Scientist: The starting design is a 63-residue minibinder against a bacterial lipocalin-like domain-containing protein.

The target sequence is MDPLLQHWIHSHEEDTDTEMVFRPASFNFPPARGRKGFELSPDGALIDYGIGPADRRQQTSGKWKRTGDDLTLDAGARRVLKIVSVSNDRLVAKK

The binder starts as QNYSAEEYFEFFLDALLAGDERAARRYYYLMAGQDPITRERLRADPGVFRRFLEYQREYYLGQ

In silico complex, binder last:
Amino acid sequence: MDPLLQHWIHSHEEDTDTEMVFRPASFNFPPARGRKGFELSPDGALIDYGIGPADRRQQTSGKWKRTGDDLTLDAGARRVLKIVSVSNDRLVAKK
Amino acid sequence: QNYSAEEYFEFFLDALLAGDERAARRYYYLMAGQDPITRERLRADPGVFRRFLEYQREYYLGQ
């Protein structure tokens, strides 16, 4: 099973100056509002979990792909995350 | 009297929305007392409070 194929939530408290840390949605996150994330499916489908107009949670469907260490997330706006490491319970990417 | 981590977080938010940063900081530290993950993060890096405060402020006030 590819560990990348999960629902990832940005664990912003764990960030460093240069890296972002994500945990699976099942992680026992401390309380916070506005946690953002994304879900990667085996068929290349992406769901972006963001904050929309009027401070509402929104899901945006899109596509993802991985080329080497580049994880491309395209859900309206395109982002590329440079993967540093990935395991079943932790995803680290460069800022 | 000890509240849950979730209850202290709500007190933190109330303080933040009231513009009372001293109270917000106090409630964040009380939340850490009830949440082992936050407690360990604060122990390892006290800067986590500032990052959390700024994230929550941007979500609520800076949109």

How does it sit?

Colleague: Every structure and every effect on binding here is a computed prediction, not a measurement. The binder lies mainly along the target loop from F27 to G34. Binder F9, in helix 1, rests against target P31, A32 and R33, while helix 3 covers target F27, N28 and P30. Helix 4 stretches from the target's helical H12 and E13 to its R33 and G34.

Scientist: What does M31F do in binder helix 2?

Colleague: Predicted affinity falls. The methionine lies against target P31, and the variant has no reliable placement. A rigid ring may fit there less well than a flexible chain.

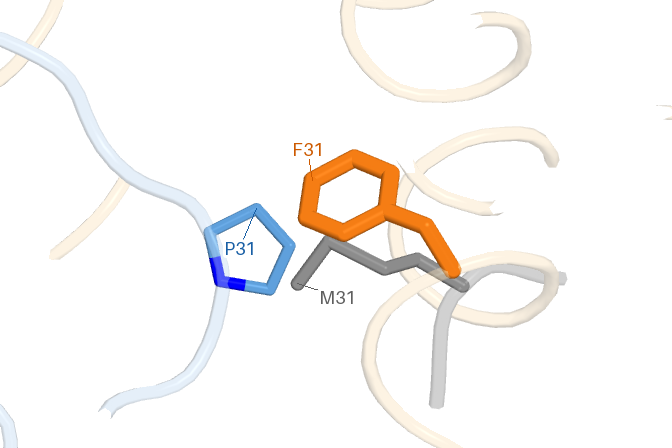
M31F near target P31, overlaid on the earlier pose, with the old side chain gray, the new one orange and the target blue. Only one of the repeated predictions is pictured each time, with dashes for its possible hydrogen bonds; the text counts only contacts that most of the models share.

Scientist: And F9E, in helix 1?

Colleague: It lowers predicted affinity. Glutamate makes a salt bridge with target R33 but gives up the ring's packing against P31, A32 and R33. Binder A5, E6 and L13 also lose contact, and gains elsewhere apparently do not compensate.

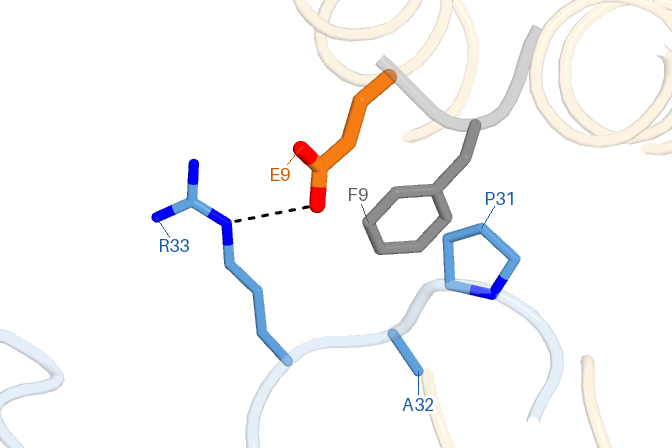
F9E beside target P31, A32 and R33.

Scientist: What about V48A with Y55T, both in helix 4?

Colleague: Predicted affinity falls sharply. Binder V48 touches target E13, while Y55 lies against target H12 and G34 and hydrogen-bonds to the G34 backbone. Both replacements are smaller and may leave gaps, but the variant's position is uncertain and neither mutation is isolated.

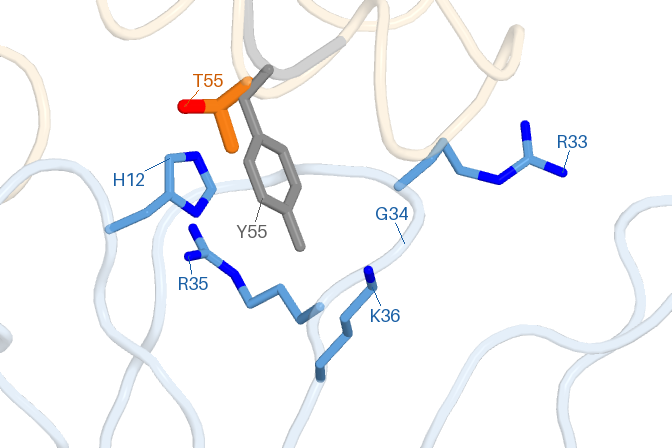
Y55T overlaid on the earlier pose, near target H12, G34 and R35.

Scientist: How does M31R fare?

Colleague: There is a large fall in predicted affinity, with no dependable pose. Target P31 offers a nonpolar ring, which plausibly suits slim, uncharged methionine better than either arginine or phenylalanine.

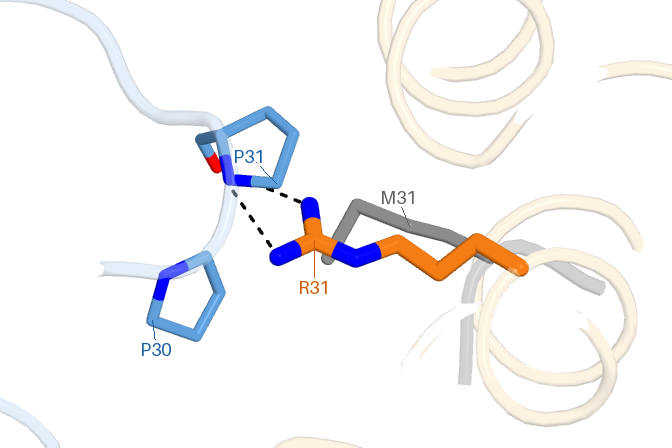
M31R beside target P30 and P31.

Scientist: Suppose T38R in helix 3 comes with F52H in helix 4.

Colleague: Predicted affinity rises greatly, and this variant replaces the starting design as the incumbent, the base for further mutations. Threonine only grazes target P30, whereas arginine lies along N28 and P30 and hydrogen-bonds to N28 and the F29 backbone. Histidine keeps phenylalanine's contact with target E13, trades A32 for P30, and adds a hydrogen bond to the P31 backbone.

Nearby, binder D35 and R41 gain hydrogen bonds to target N28, though some packing is lost. The likely benefit is that the loop's exposed polar groups find partners, but the credit belongs to the pair.

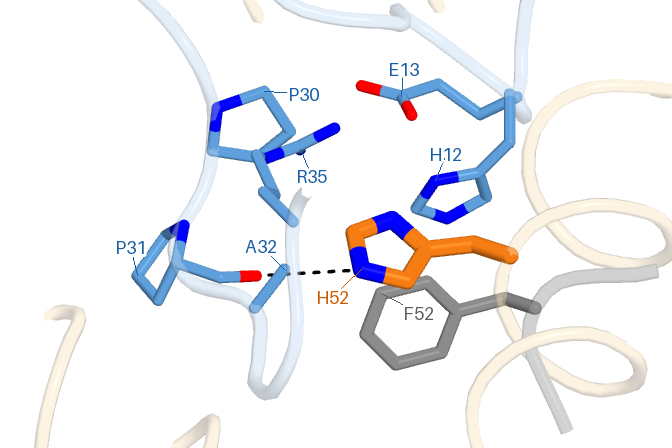
F52H among target E13, P30, P31 and A32.

Scientist: On that incumbent, what follows from R51T in helix 4?

Colleague: A steep fall in predicted affinity. The arginine contacts target E13 and D15 and hydrogen-bonds to their backbones. Threonine is probably too short to do that, though the variant cannot be placed with confidence.

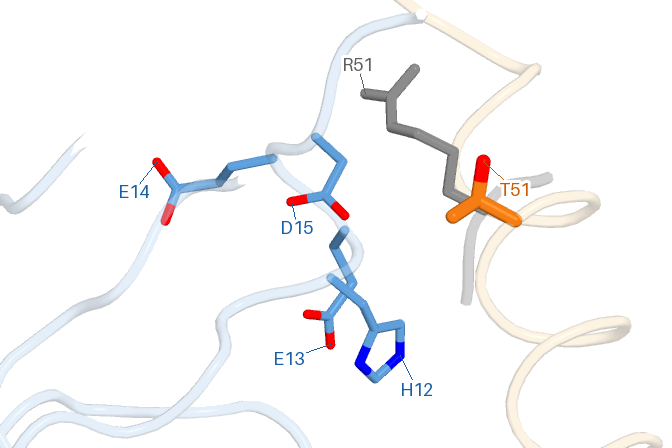
R51T near target H12, E13, E14 and D15.

Scientist: And R41L in helix 3, together with R51N?

Colleague: Predicted affinity drops a long way. Binder R41 rests on target F27 and hydrogen-bonds to the N28 backbone, a bond leucine's side chain cannot make. Asparagine removes reach and positive charge beside the target's acidic stretch. With no trustworthy pose, either loss could be responsible.

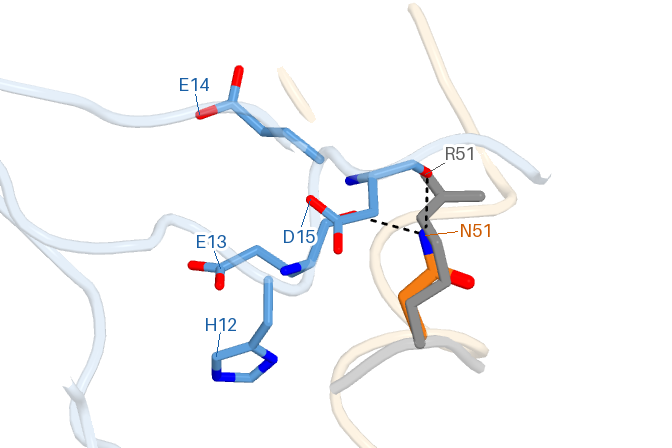
R51N near target H12, E13, E14 and D15.

Scientist: What does R51H do alone?

Colleague: Predicted affinity falls heavily. Histidine keeps the packing and backbone hydrogen bond at target E13 but loses D15. That suggests this position needs to span both residues, perhaps helped by arginine's charge.

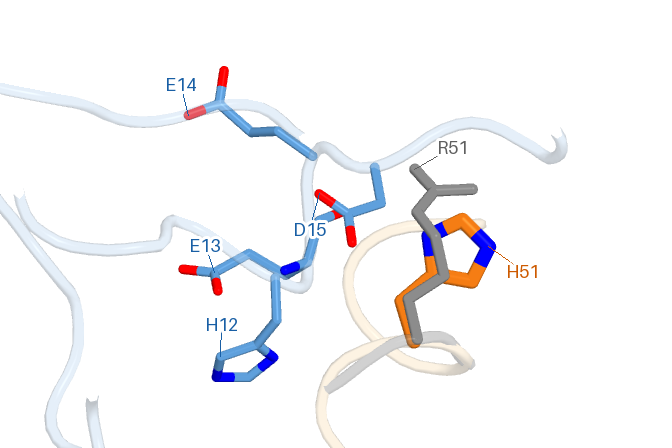
R51H beside target E13, E14 and D15.

Scientist: How about M31L plus R41Y?

Colleague: The pair sharply lowers predicted affinity, and the binding geometry is unresolved. Leucine puts a branched chain where methionine meets target P31, and tyrosine replaces the arginine that bonds to the target N28 backbone. Their effects cannot be separated.

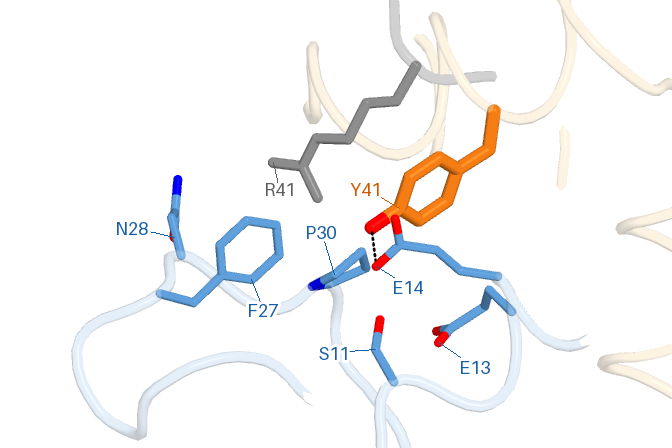
R41Y near target E13, E14, F27 and N28.

Scientist: What if two charges are reversed, with E10K in helix 1 and R38E?

Colleague: Predicted affinity falls steeply. The incumbent's E10 forms a salt bridge with target R33, while lysine finds no lasting partner. Glutamate at binder position 38 still touches target P30 but loses the hydrogen bonds to N28 and F29, and binder R41 loses its backbone bond too. Both reversals may contribute.

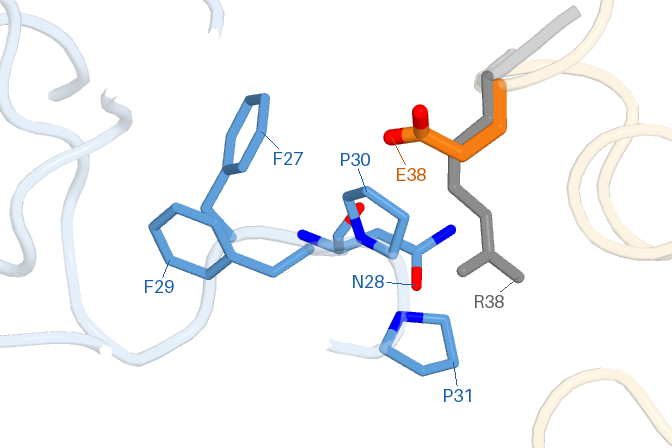
R38E beside target N28, F29 and P30.

Scientist: And I37E, in helix 3?

Colleague: Predicted affinity rises, so I37E joins T38R and F52H in the incumbent. Isoleucine only brushes target N28, whereas glutamate hydrogen-bonds to it. A carboxylate can accept a bond from the asparagine amide, which plausibly explains the gain.

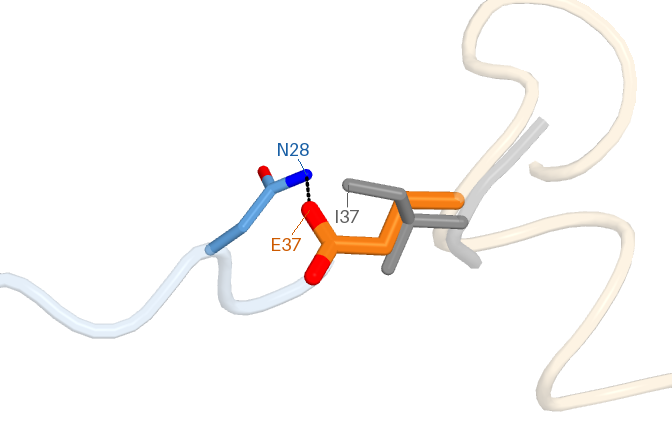
I37E beside target N28.

Scientist: What happens with D35N, in the loop before helix 3, combined with R38E?

Colleague: Predicted affinity falls far below the incumbent's. Binder positions 35, 37, 38 and 41 all lose their hydrogen bonds to target N28, and the bond to the target F29 backbone goes too. A new salt bridge from binder E6 to target R33 seems a poor exchange for that network.

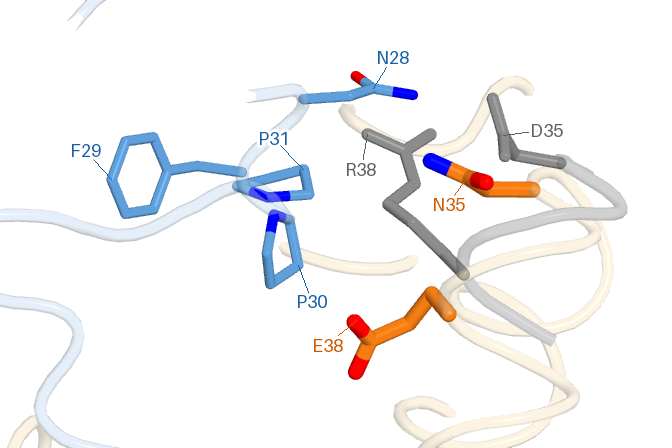
R38E and D35N near target N28, F29 and P30.

Scientist: What about R38S by itself?

Colleague: Predicted affinity falls. Serine keeps no stable contact where arginine engages target N28, F29 and P30. This supports a contribution from binder R38 itself, probably through its length and hydrogen-bond donors.

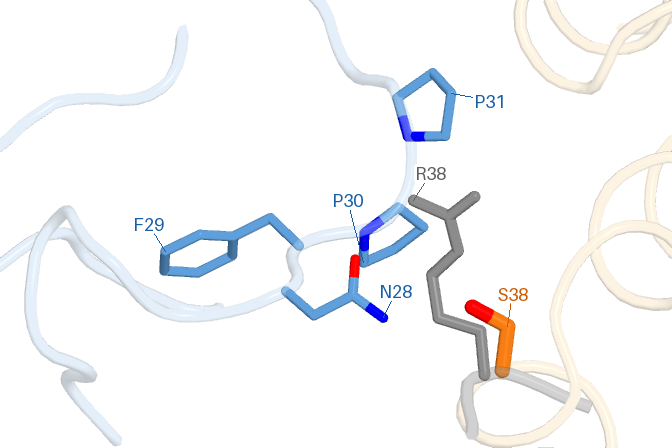
R38S near target N28, F29 and P30.

Scientist: Back in helix 1, how does F9I fare?

Colleague: It brings a large fall in predicted affinity. Isoleucine keeps target P31 but loses A32 and R33, so being hydrophobic appears insufficient. The broad phenyl ring covers this stretch as neither isoleucine nor glutamate does.

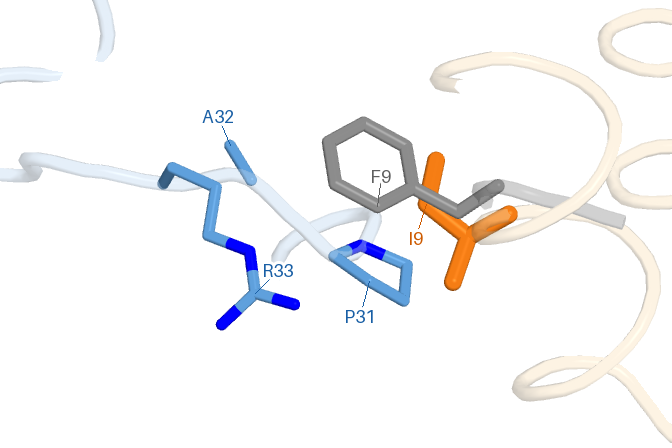
F9I beside target P31, A32 and R33.

Scientist: And R41I?

Colleague: Predicted affinity drops sharply. Isoleucine scarcely reaches target F27, and the bond to the N28 backbone disappears. Binder E37 also loses its hydrogen bond to target N28, and binder R38 its packing there, so R41 may help hold its neighbours in place.

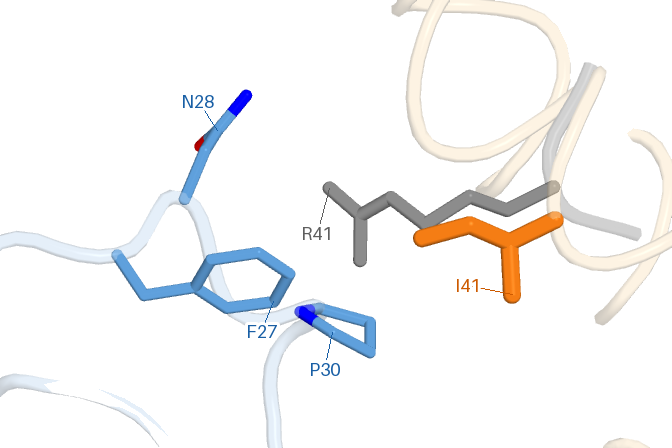
R41I near target F27, N28 and P30.

Scientist: What comes of Q34R in helix 2 with H52Y?

Colleague: Predicted affinity falls by a wide margin. Binder position 34 has no persistent target contact before or after. Tyrosine keeps histidine's contact with target E13 and its bond to the P31 backbone, but moves from P30 to A32. That shift could matter, although this variant alone cannot assign the cause.

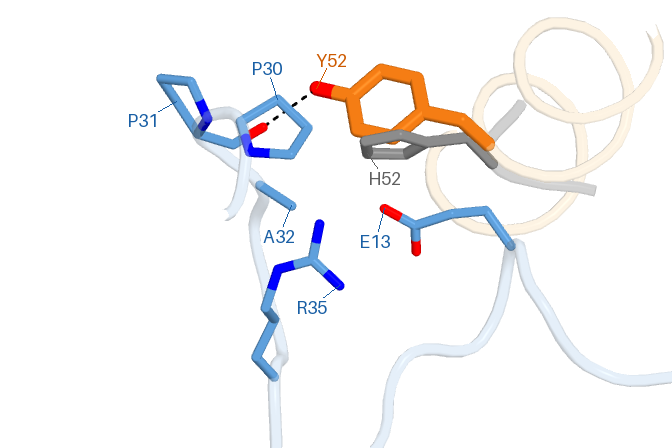
H52Y among target E13, P30, P31 and A32.

Scientist: Suppose lysine goes in twice, as R51K and H52K.

Colleague: Predicted affinity falls greatly, and no convincing pose emerges. The incumbent's residues hydrogen-bond to the target backbone at E13, D15 and P31. Lysine supplies positive charge, but presumably cannot reproduce the geometry of arginine's flat tip, histidine's ring, or both.

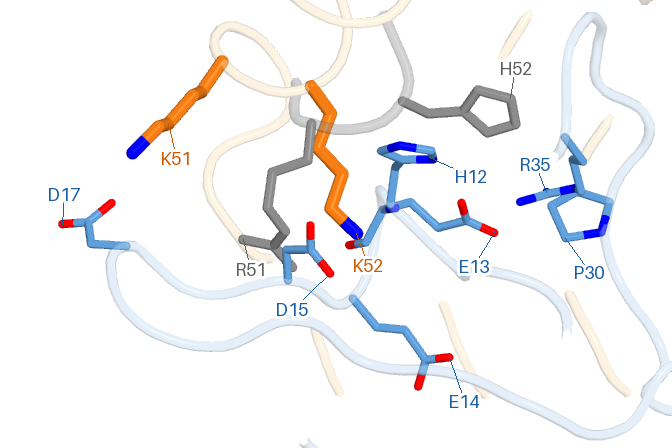
R51K and H52K overlaid on the earlier pose, near target E13, D15 and P30.

Scientist: What about Y28F in helix 2 with Y59F in helix 4?

Colleague: Removing these hydroxyls lowers predicted affinity. Binder position 28 loses a faint contact with target P30. At position 59, phenylalanine still lies against target R33 and G34 and also touches I51 and D55, but the hydrogen bond to D55 is gone. That loss is a plausible cause, though it is not isolated.

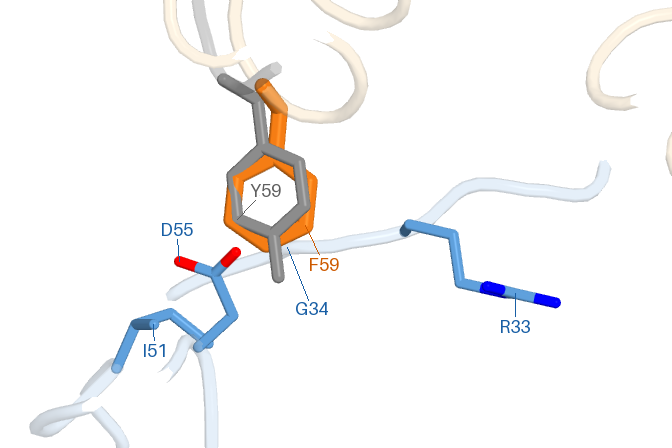
Y59F beside target R33, G34, I51 and D55.

Scientist: And H52Y on its own?

Colleague: Predicted affinity falls sharply, so this mutation is damaging even without Q34R. Tyrosine again swaps target P30 for A32 and keeps the P31 backbone bond. Binder Q56 shifts its packing from target R33 to A32, while binder Y55 and Y60 gain hydrogen bonds. The contacts do not readily explain so large a fall, though compact histidine may simply fit better beside target P30.

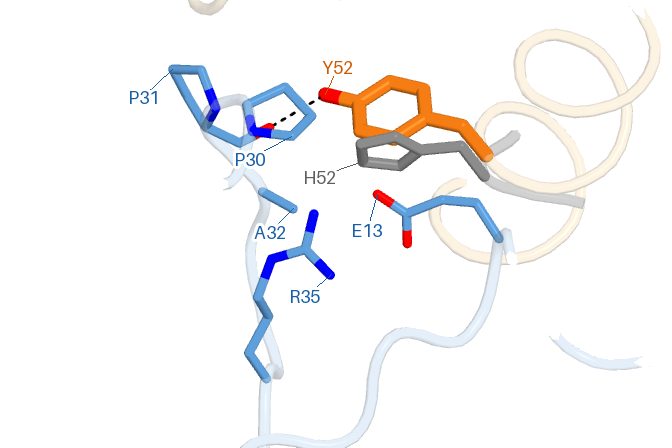
H52Y near target E13, P30, P31 and A32.

Scientist: Which design is best overall?

Colleague: The incumbent carrying I37E, T38R and F52H. Its predicted affinity is far above the starting design's, and its interface is modelled with confidence.

Its sequence is QNYSAEEYFEFFLDALLAGDERAARRYYYLMAGQDPERRERLRADPGVFRRHLEYQREYYLGQ

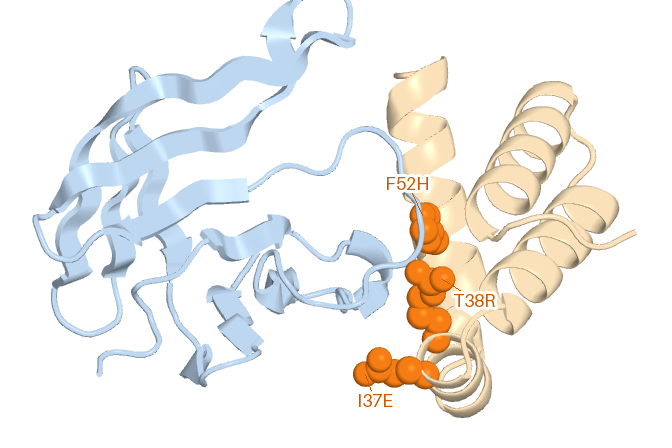
The whole final complex, with the target pale blue, the binder pale orange and the I37E, T38R and F52H side chains as orange spheres.

Scientist: So what does this target want from a binder?

Colleague: The predictions favor hydrogen bonds to its exposed loop, combined with packing over its prolines. Around target N28, they favor acceptors at binder D35 and E37 and long donors at R38 and R41. They prefer a compact, polar histidine at binder position 52 beside target P30 and P31, and arginine at 51 to reach the target backbone at E13 and D15.

For packing, they favor the broad ring of binder F9 across target P31 to R33, and flexible M31 against target P31. Binder E10, V48, Y55 and Y59 also look worth keeping, though that evidence comes only from paired mutations.

The predictions disfavor shortening the binder's interface arginines, putting phenylalanine or arginine at 31, replacing the ring at 9, or enlarging 52 to tyrosine. An added salt bridge or hydrogen bond need not raise predicted affinity when it displaces contacts already in place.